# Minibinder design against a response regulator receiver domain

The target is a response regulator receiver protein from Alphaproteobacteria. Its site combines a helical face, bearing both polar and nonpolar side chains, with a neighboring loop and the start of another helix.

Target sequence: MSSDAPDRILIVEDEDNIALALSHVLKREGMEVSRATDGEAGLKAIRDTRPDLVLLDVMLPTMSGYEVCQAVRADRELAGIKILIMTARGNAMEQRKGLALGADGFIAKPFDLSKLLERTRALLAGEAESSNA

Starting binder, 75 residues: NPPPDYLSDDFMREFLSQHLTVKEAVAAMKKESKGQVQGAVFIELVQDYVKEKGAKLVSEHPDEIVAFIRRKLAQ

Structure prediction before any mutation:
Amino acid sequence: MSSDAPDRILIVEDEDNIALALSHVLKREGMEVSRATDGEAGLKAIRDTRPDLVLLDVMLPTMSGYEVCQAVRADRELAGIKILIMTARGNAMEQRKGLALGADGFIAKPFDLSKLLERTRALLAGEAESSNA
Amino acid sequence: NPPPDYLSDDFMREFLSQHLTVKEAVAAMKKESKGQVQGAVFIELVQDYVKEKGAKLVSEHPDEIVAFIRRKLAQ
């Protein structure tokens, strides 16, 4: 049986109001949410806490979201953590780069609430439904 | 063109001052934000303010409403 504990989400986002809105809606869905405000803090939090899913902005101070994603995928202990890249709308290059670096998906800013929740739950459900994949 | 930051203090203060009632502000934000997360959060928290304070007019006290929203987001 999967854990009854809430899914743990890390938001790596330097814009306060975006992060606050994401945290608010995800907490209302019963998730446990934490935040890092730059790429280096995000990577440290990933290593220290091993969240179930990371919502990862591409444009971050100190370390880009691409660099964070690369570091996570290069570490065998972290490589299975789900990463949802947050990209600018209409920026197909960012989307392609994120996927090539191993992100599990992307969602475009500005975030539609329904799509955010759908993508988040789909990634988490894949982890929960995958017994030995 | 990126959409406004619906949760910036300046945006919220100006937006609330432009609409007399909660119903007007909510309807306008639904049209403006089109389901975007920050707009949805704004709508939810304005409605929570009305439930807690019993207020019907939002244009007369935008600073109080913005402060309420900030407190809720900090929780």
């Amino acid at each position: 049986m999967s854990s009854d504990a809430p899914d743990r989400i890390l938001i790596v986002e330097d814009e306060d109001n975006i992060a606050l809105a994401l945290s608010h809606v995800l907490k209302r869905e019963g998730m446990e949410v934490s935040r890092a405000t730059d790429g280096e803090a995000g990577l440290k939090a990933i290593r220290d806490t091993r969240p179930d899913l990371v919502l990862l902005d591409v444009m971050l101070p100190t370390m880009s979201g691409y660099e964070v994603c690369q570091a996570v995928r290069a570490d065998r202990e972290l490589a299975g953590i789900k990463i949802l890249i947050m990209t600018a709308r209409g920026n197909a290059m960012e989307q392609r780069k994120g996927l090539a670096l191993g992100a599990d998906g992307f969602i475009a800013k500005p975030f539609d609430l329904s799509k955010l929740l759908e993508r988040t739950r789909a990634l988490l459900a894949g982890e929960a439904e995958s017994s030995n994949a | 063109n990126p959409p406004p930051d619906y949760l910036s203090d300046d945006f919220m203060r100006e937006f609330l001052s432009q609409h007399l009632t909660v119903k007007e502000a909510v309807a306008a934000m639904k049209k403006e934000s089109k389901g975007q997360v920050q707009g949805a959060v704004f709508i939810e928290l304005v409605q929570d303010y009305v439930k807690e304070k019993g207020a019907k007019l939002v244009s007369e006290h935008p600073d109080e409403i913005v402060a309420f929203i900030r407190r809720k987001l900090a929780q």

None of these binders has been made or assayed; all structures and binding effects are computed. Each step makes replacements in the current lead, the best binder so far, and is judged against it.

## The nonpolar patch and the His24 face

Step 1 is V37L/H61K, and predicted binding improves. Binder Leu37 keeps valine's backbone hydrogen bond to target Phe111 and its contacts with Ala21, Val25 and Phe111. It also reaches Leu22 and Leu116, leaving Leu113 to binder Ala40. Position 61 has no lasting target contact, so fuller packing by leucine is the likelier cause. This becomes the current lead.

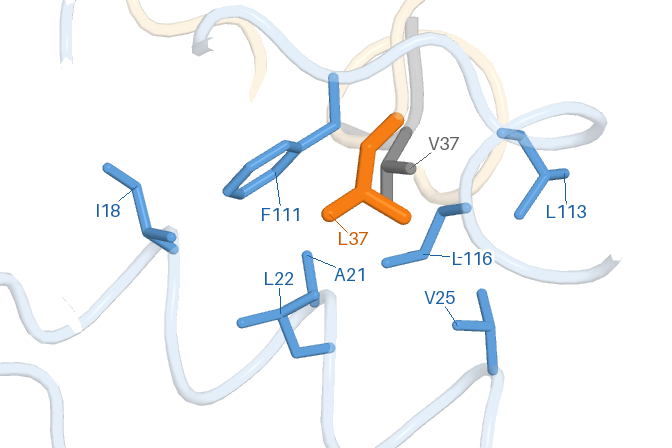
V37L among target Ala21, Leu22, Val25, Phe111 and Leu116, with the old side chain gray, the new one orange and target residues blue. The close-ups each come from a single predicted structure, whose polar contacts are dashed; the description keeps to bonds found in a majority of the models.

Step 2 changes the binder by E44D/L45V, with no net effect on modelled binding. Asp44 preserves the hydrogen bond to target His24 and the salt bridge to Arg28, so either acid appears to serve. The smaller Val45 only grazes His24, and binder Leu73 leaves target Leu20. The current lead stays.

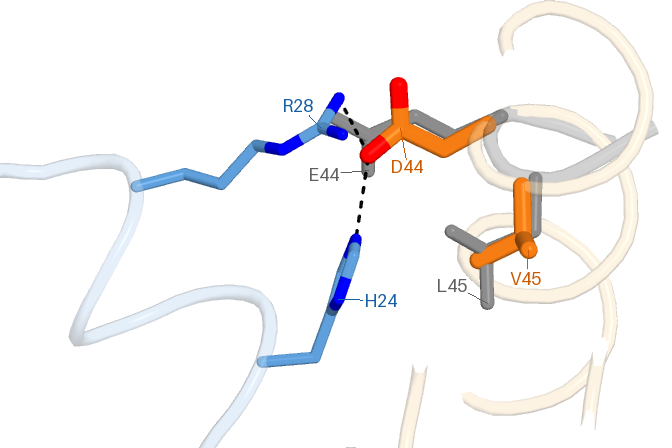
E44D/L45V beside target His24 and Arg28.

Step 3, P3D/V41E, computes as strongly negative for binding. Binder Pro3 rests on target Pro110, and Val41 on Ala21 and His24; with acids in their place, the binder cannot be positioned reliably. Burying a charge at 41 could be costly, though either replacement may be responsible.

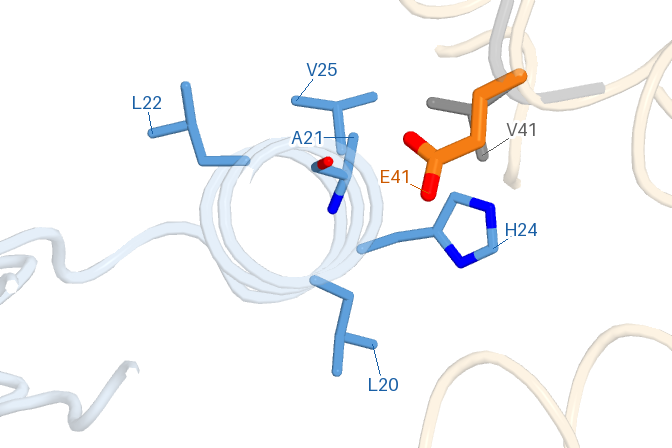
V41E laid onto the earlier design's pose, near target Ala21, His24 and Val25.

In step 4, predicted binding deteriorates after A40S/L73M. Ser40 still meets target Leu113, but brings a hydroxyl to a nonpolar neighbor. The flexible Met73 keeps target Leu20 and loses His24. Either could account for the decline.

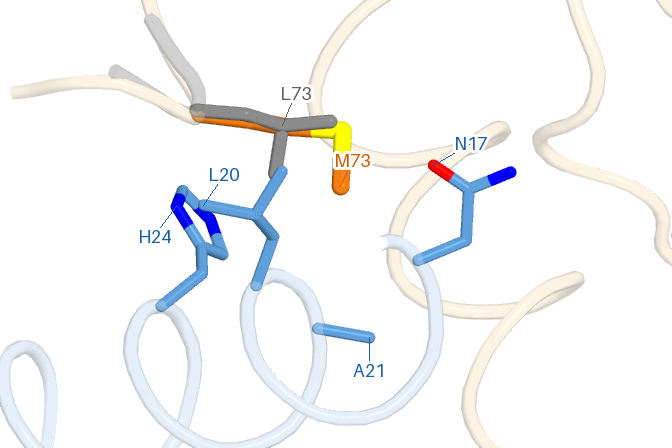
L73M near target Leu20 and His24.

## Asn17 and the binder's outer surface

Step 5 introduces D5T/R70K, and severe impairment of modelled binding follows. In the current lead, Asp5 and Arg70 both hydrogen-bond to target Asn17. Threonine and lysine can form hydrogen bonds too, but with different reach and geometry, which may be why no dependable arrangement of the complex emerges.

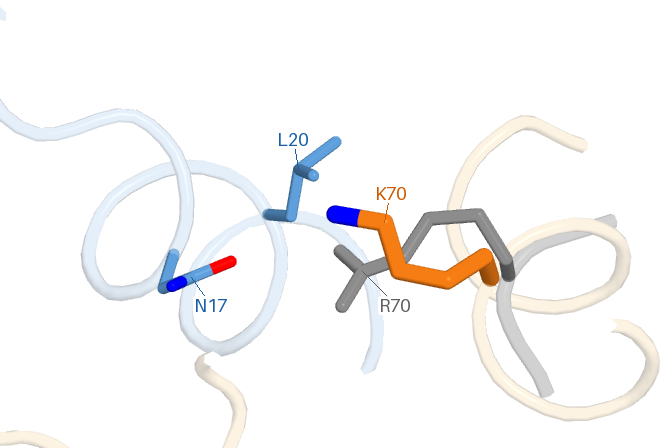
R70K beside target Asn17 and Leu20.

Step 6, L20K/K23E, computes as positive for binding and becomes the current lead. Neither binder position touches the target consistently, before or after, so contacts do not explain the gain. An effect on the binder's own fold or surface charge is possible.

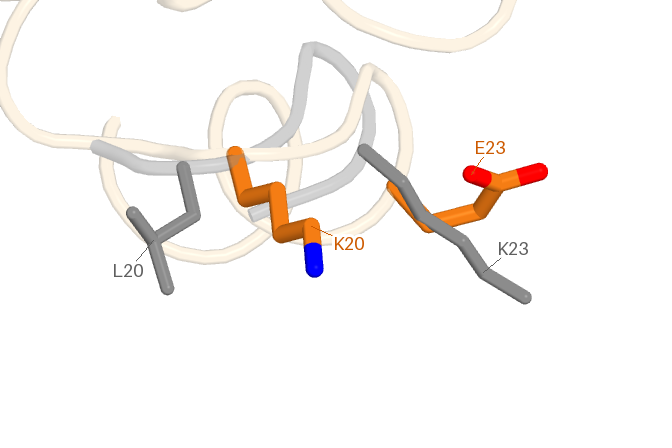
L20K/K23E on the binder, with no target residue close enough to draw.

## The Pro110 loop and the His24 face

In step 7, predicted binding deteriorates sharply after Q36L/V41H. Binder Gln36 lies against target Pro110 and Val41 against Ala21 and His24, but the variant has no reliable placement. Both replacements tried at 41 are larger and more polar than valine, which suggests a tight nonpolar space, although neither is tested alone.

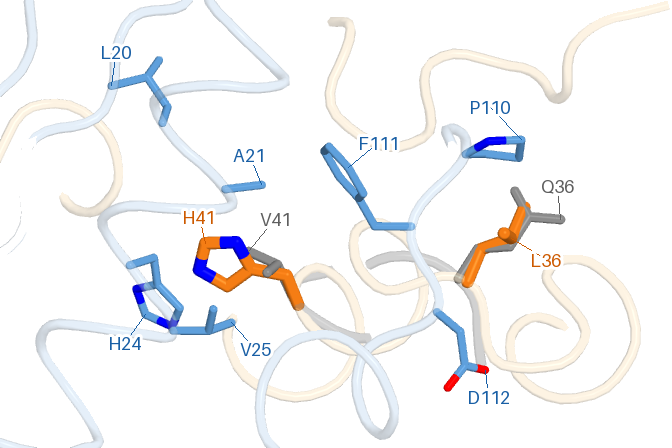
Q36L/V41H laid onto the earlier design's pose, near target Ala21, His24 and Pro110.

Step 8 makes Q36M/L45K, and the modelled result is a large impairment. Met36 still meets target Pro110 and Lys45 still meets His24. However, binder Ala40 loses target Leu113, and binder Asp48 loses a salt bridge to target Arg28. Lysine may disturb this acid–base pairing, though position 36 also shares the loss in step 7.

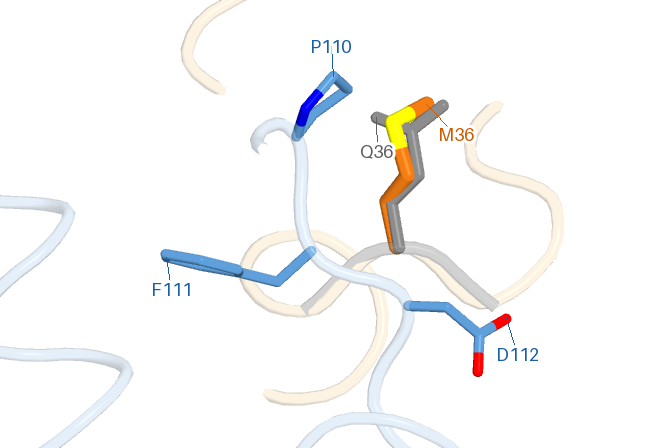
Q36M beside target Pro110, Phe111 and Asp112.

## The nonpolar patch, Arg28 and Lys27

Step 9, L37V/D48E, computes as negative for binding. Val37 gives up target Leu22 and Leu116 and returns to Leu113, which binder Ala40 no longer touches. Glu48 keeps the charge but not the salt bridge to target Arg28. The decline fits the reading of step 1, with Glu48 a possible contributor.

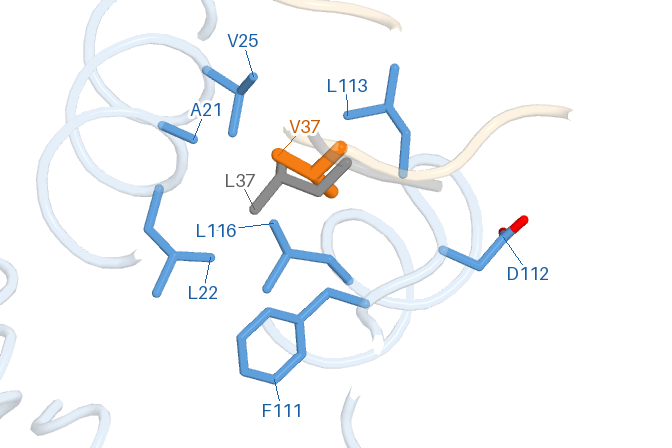
L37V among target Ala21, Leu22, Val25, Phe111, Leu113 and Leu116.

In step 10, predicted binding deteriorates after E44F/D48N. Both binder salt bridges to target Arg28 disappear, along with the hydrogen bond from 44 to His24, and binder Leu73 also leaves His24. Phe44 lies against target Arg28 and Leu113, but this packing apparently cannot make up the difference.

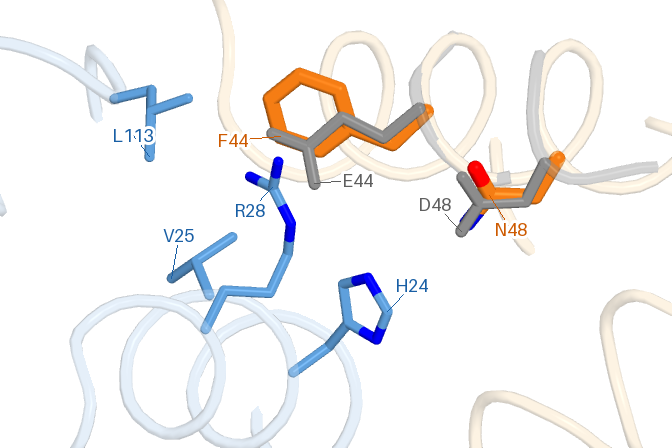
E44F/D48N near target His24, Arg28 and Leu113.

Step 11 changes the binder by D48N/Q75N, with essentially no effect on modelled binding, so the current lead stays. Asn75 keeps the hydrogen bond to target Lys27, which uses the binder's backbone. Asn48 again loses its salt bridge to target Arg28, but Glu44 is still present. The acid at 48 thus looks dispensable, pointing to Phe44 as the main liability in step 10.

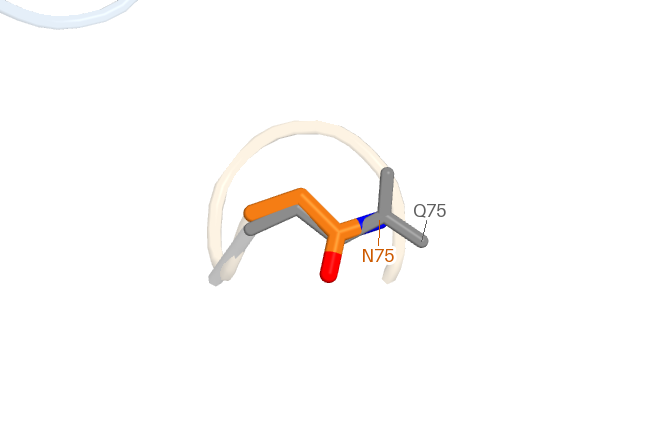
Q75N on the binder, with no target residue close enough to draw.

## Around Asn17 and the flanking contacts

Step 12, S8A/Q38L, computes as positive for binding and becomes the current lead. Before and after, position 8 only brushes target Asn17, and 38 only brushes Asn17, Ile18 and Ala21. Less polar side chains may be easier to shield from water here, but the contacts offer no clear explanation.

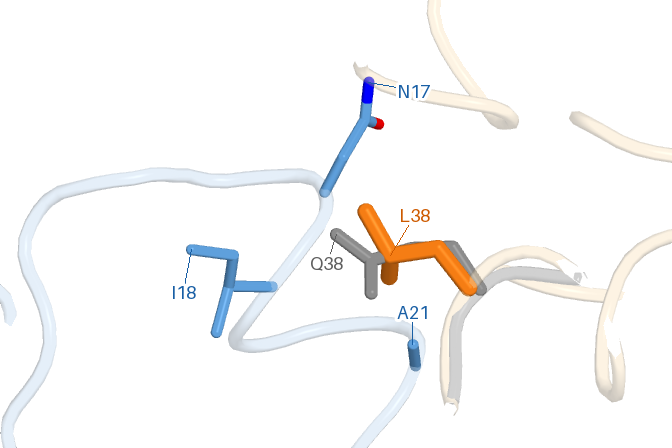
Q38L near target Asn17, Ile18 and Ala21.

In step 13, predicted binding deteriorates greatly after E44F/R70W. Phe44 trades its polar bonds for packing against target Val25, Arg28 and Leu113. Trp70 drops the hydrogen bond to target Asn17 and only skims Leu20. Binder Leu7 also loses Asn17, and Leu37 loses target Leu116, suggesting that the disruption spreads across the interface.

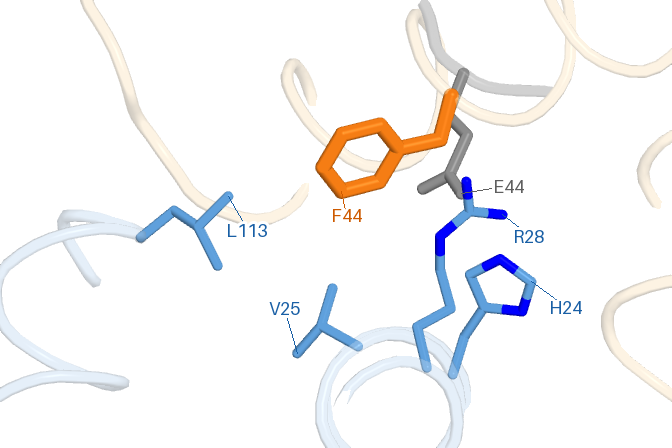
E44F among target His24, Val25, Arg28 and Leu113.

Step 14 introduces G35E/L73A, and modelled binding is heavily impaired. Glu35 keeps the backbone hydrogen bond to target Leu113 but sets an acid against Asp112, inviting repulsion. Ala73 retains target Leu20 and, like methionine earlier, loses His24. Either may be at fault, and a new contact between binder Leu38 and target Ile18 does not compensate.

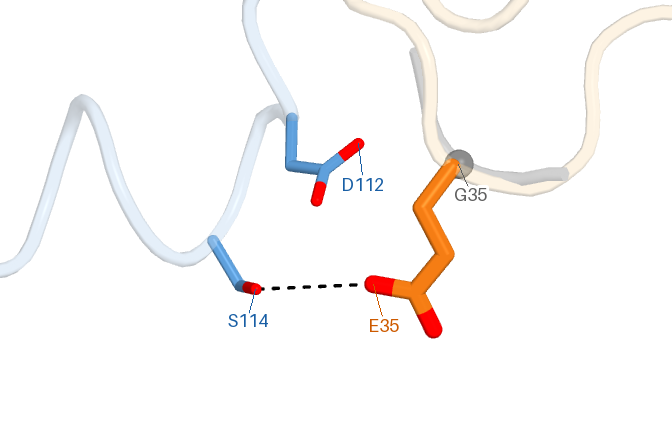
G35E beside target Asp112 and Ser114.

Step 15, L37V/L38Q, computes as negative for binding. Both positions revert to their starting residues. Val37 again loses target Leu22 and Leu116, while Gln38 makes the same faint contacts as leucine. The recurring pattern supports leucine at 37, though 38 may share in the effect.

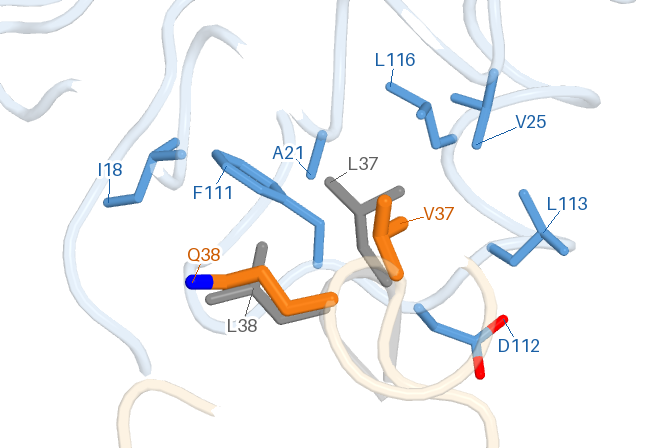
L37V/L38Q near target Ile18, Ala21, Val25, Phe111 and Leu116.

In step 16, predicted binding deteriorates steeply after A8V/R70I. Val8 remains at the fringe of target Asn17. Ile70 cannot replace arginine's hydrogen bond to Asn17 and makes no lasting target contact, which seems the likelier cause. Binder Glu44 also stops packing against target Arg28.

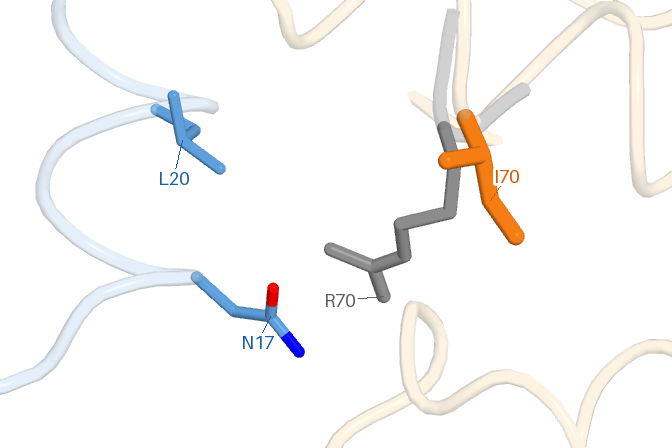
R70I near target Asn17 and Leu20.

Step 17 makes P3I/R70I, and a large impairment is modelled. Ile3 preserves the contact with target Pro110, while Ile70 again leaves Asn17. Every variant lacking Arg70 fares much worse whatever accompanies it, which implicates the arginine even though it is never replaced alone.

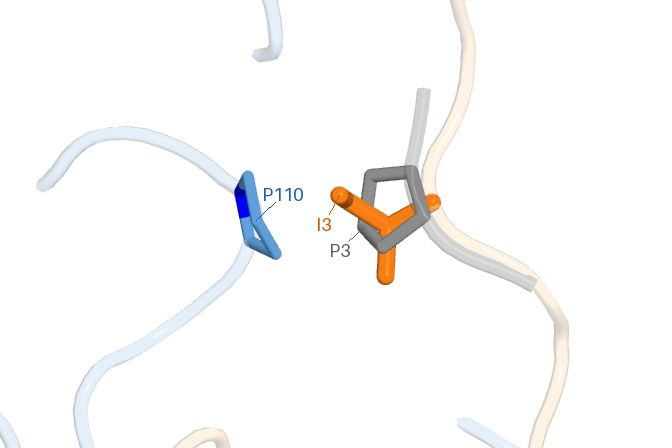
P3I beside target Pro110.

## The resulting design and what the target wants

The best design comes from step 12 and carries S8A/L20K/K23E/V37L/Q38L/H61K. Its predicted binding is far better than that of the starting binder, and its interface is modelled with confidence.

Final sequence: NPPPDYLADDFMREFLSQHKTVEEAVAAMKKESKGQLLGAVFIELVQDYVKEKGAKLVSEKPDEIVAFIRRKLAQ

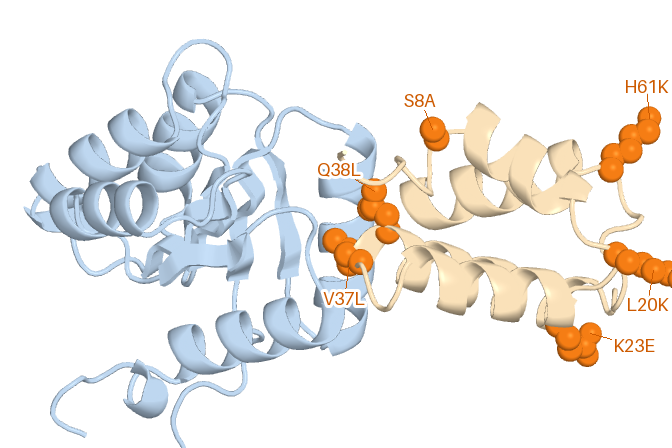
The final complex, with the target pale blue, the binder pale orange and side chains that differ from the start as orange spheres.

The predictions favor leucine at binder position 37, reaching target Leu22 and Leu116, while the backbone at 35 and 37 hydrogen-bonds to target Leu113 and Phe111. Around this anchor they favor small, nonpolar Val41 against target Ala21 and His24, and Leu73 spanning target Leu20 and His24. Binder Pro3 and Gln36 cover target Pro110 and are safest retained.

On the polar side, they favor binder Arg70, with Asp5 and the Leu7 backbone, bonding to target Asn17. They also favor an acid at 44, glutamate or aspartate, for target His24 and Arg28. Binder positions 48 and 75 appear more forgiving. Ala8, Leu38, Lys20, Glu23 and Lys61 arrive in favorable pairs, but their individual value is unknown.

Since all replacements come in pairs, the cautions are inferences. The predictions argue against replacing binder Arg70, shortening Leu37, or putting phenylalanine at 44 or a larger polar residue at 41. More tentatively, they disfavor an acid at 35 and lysine at 45.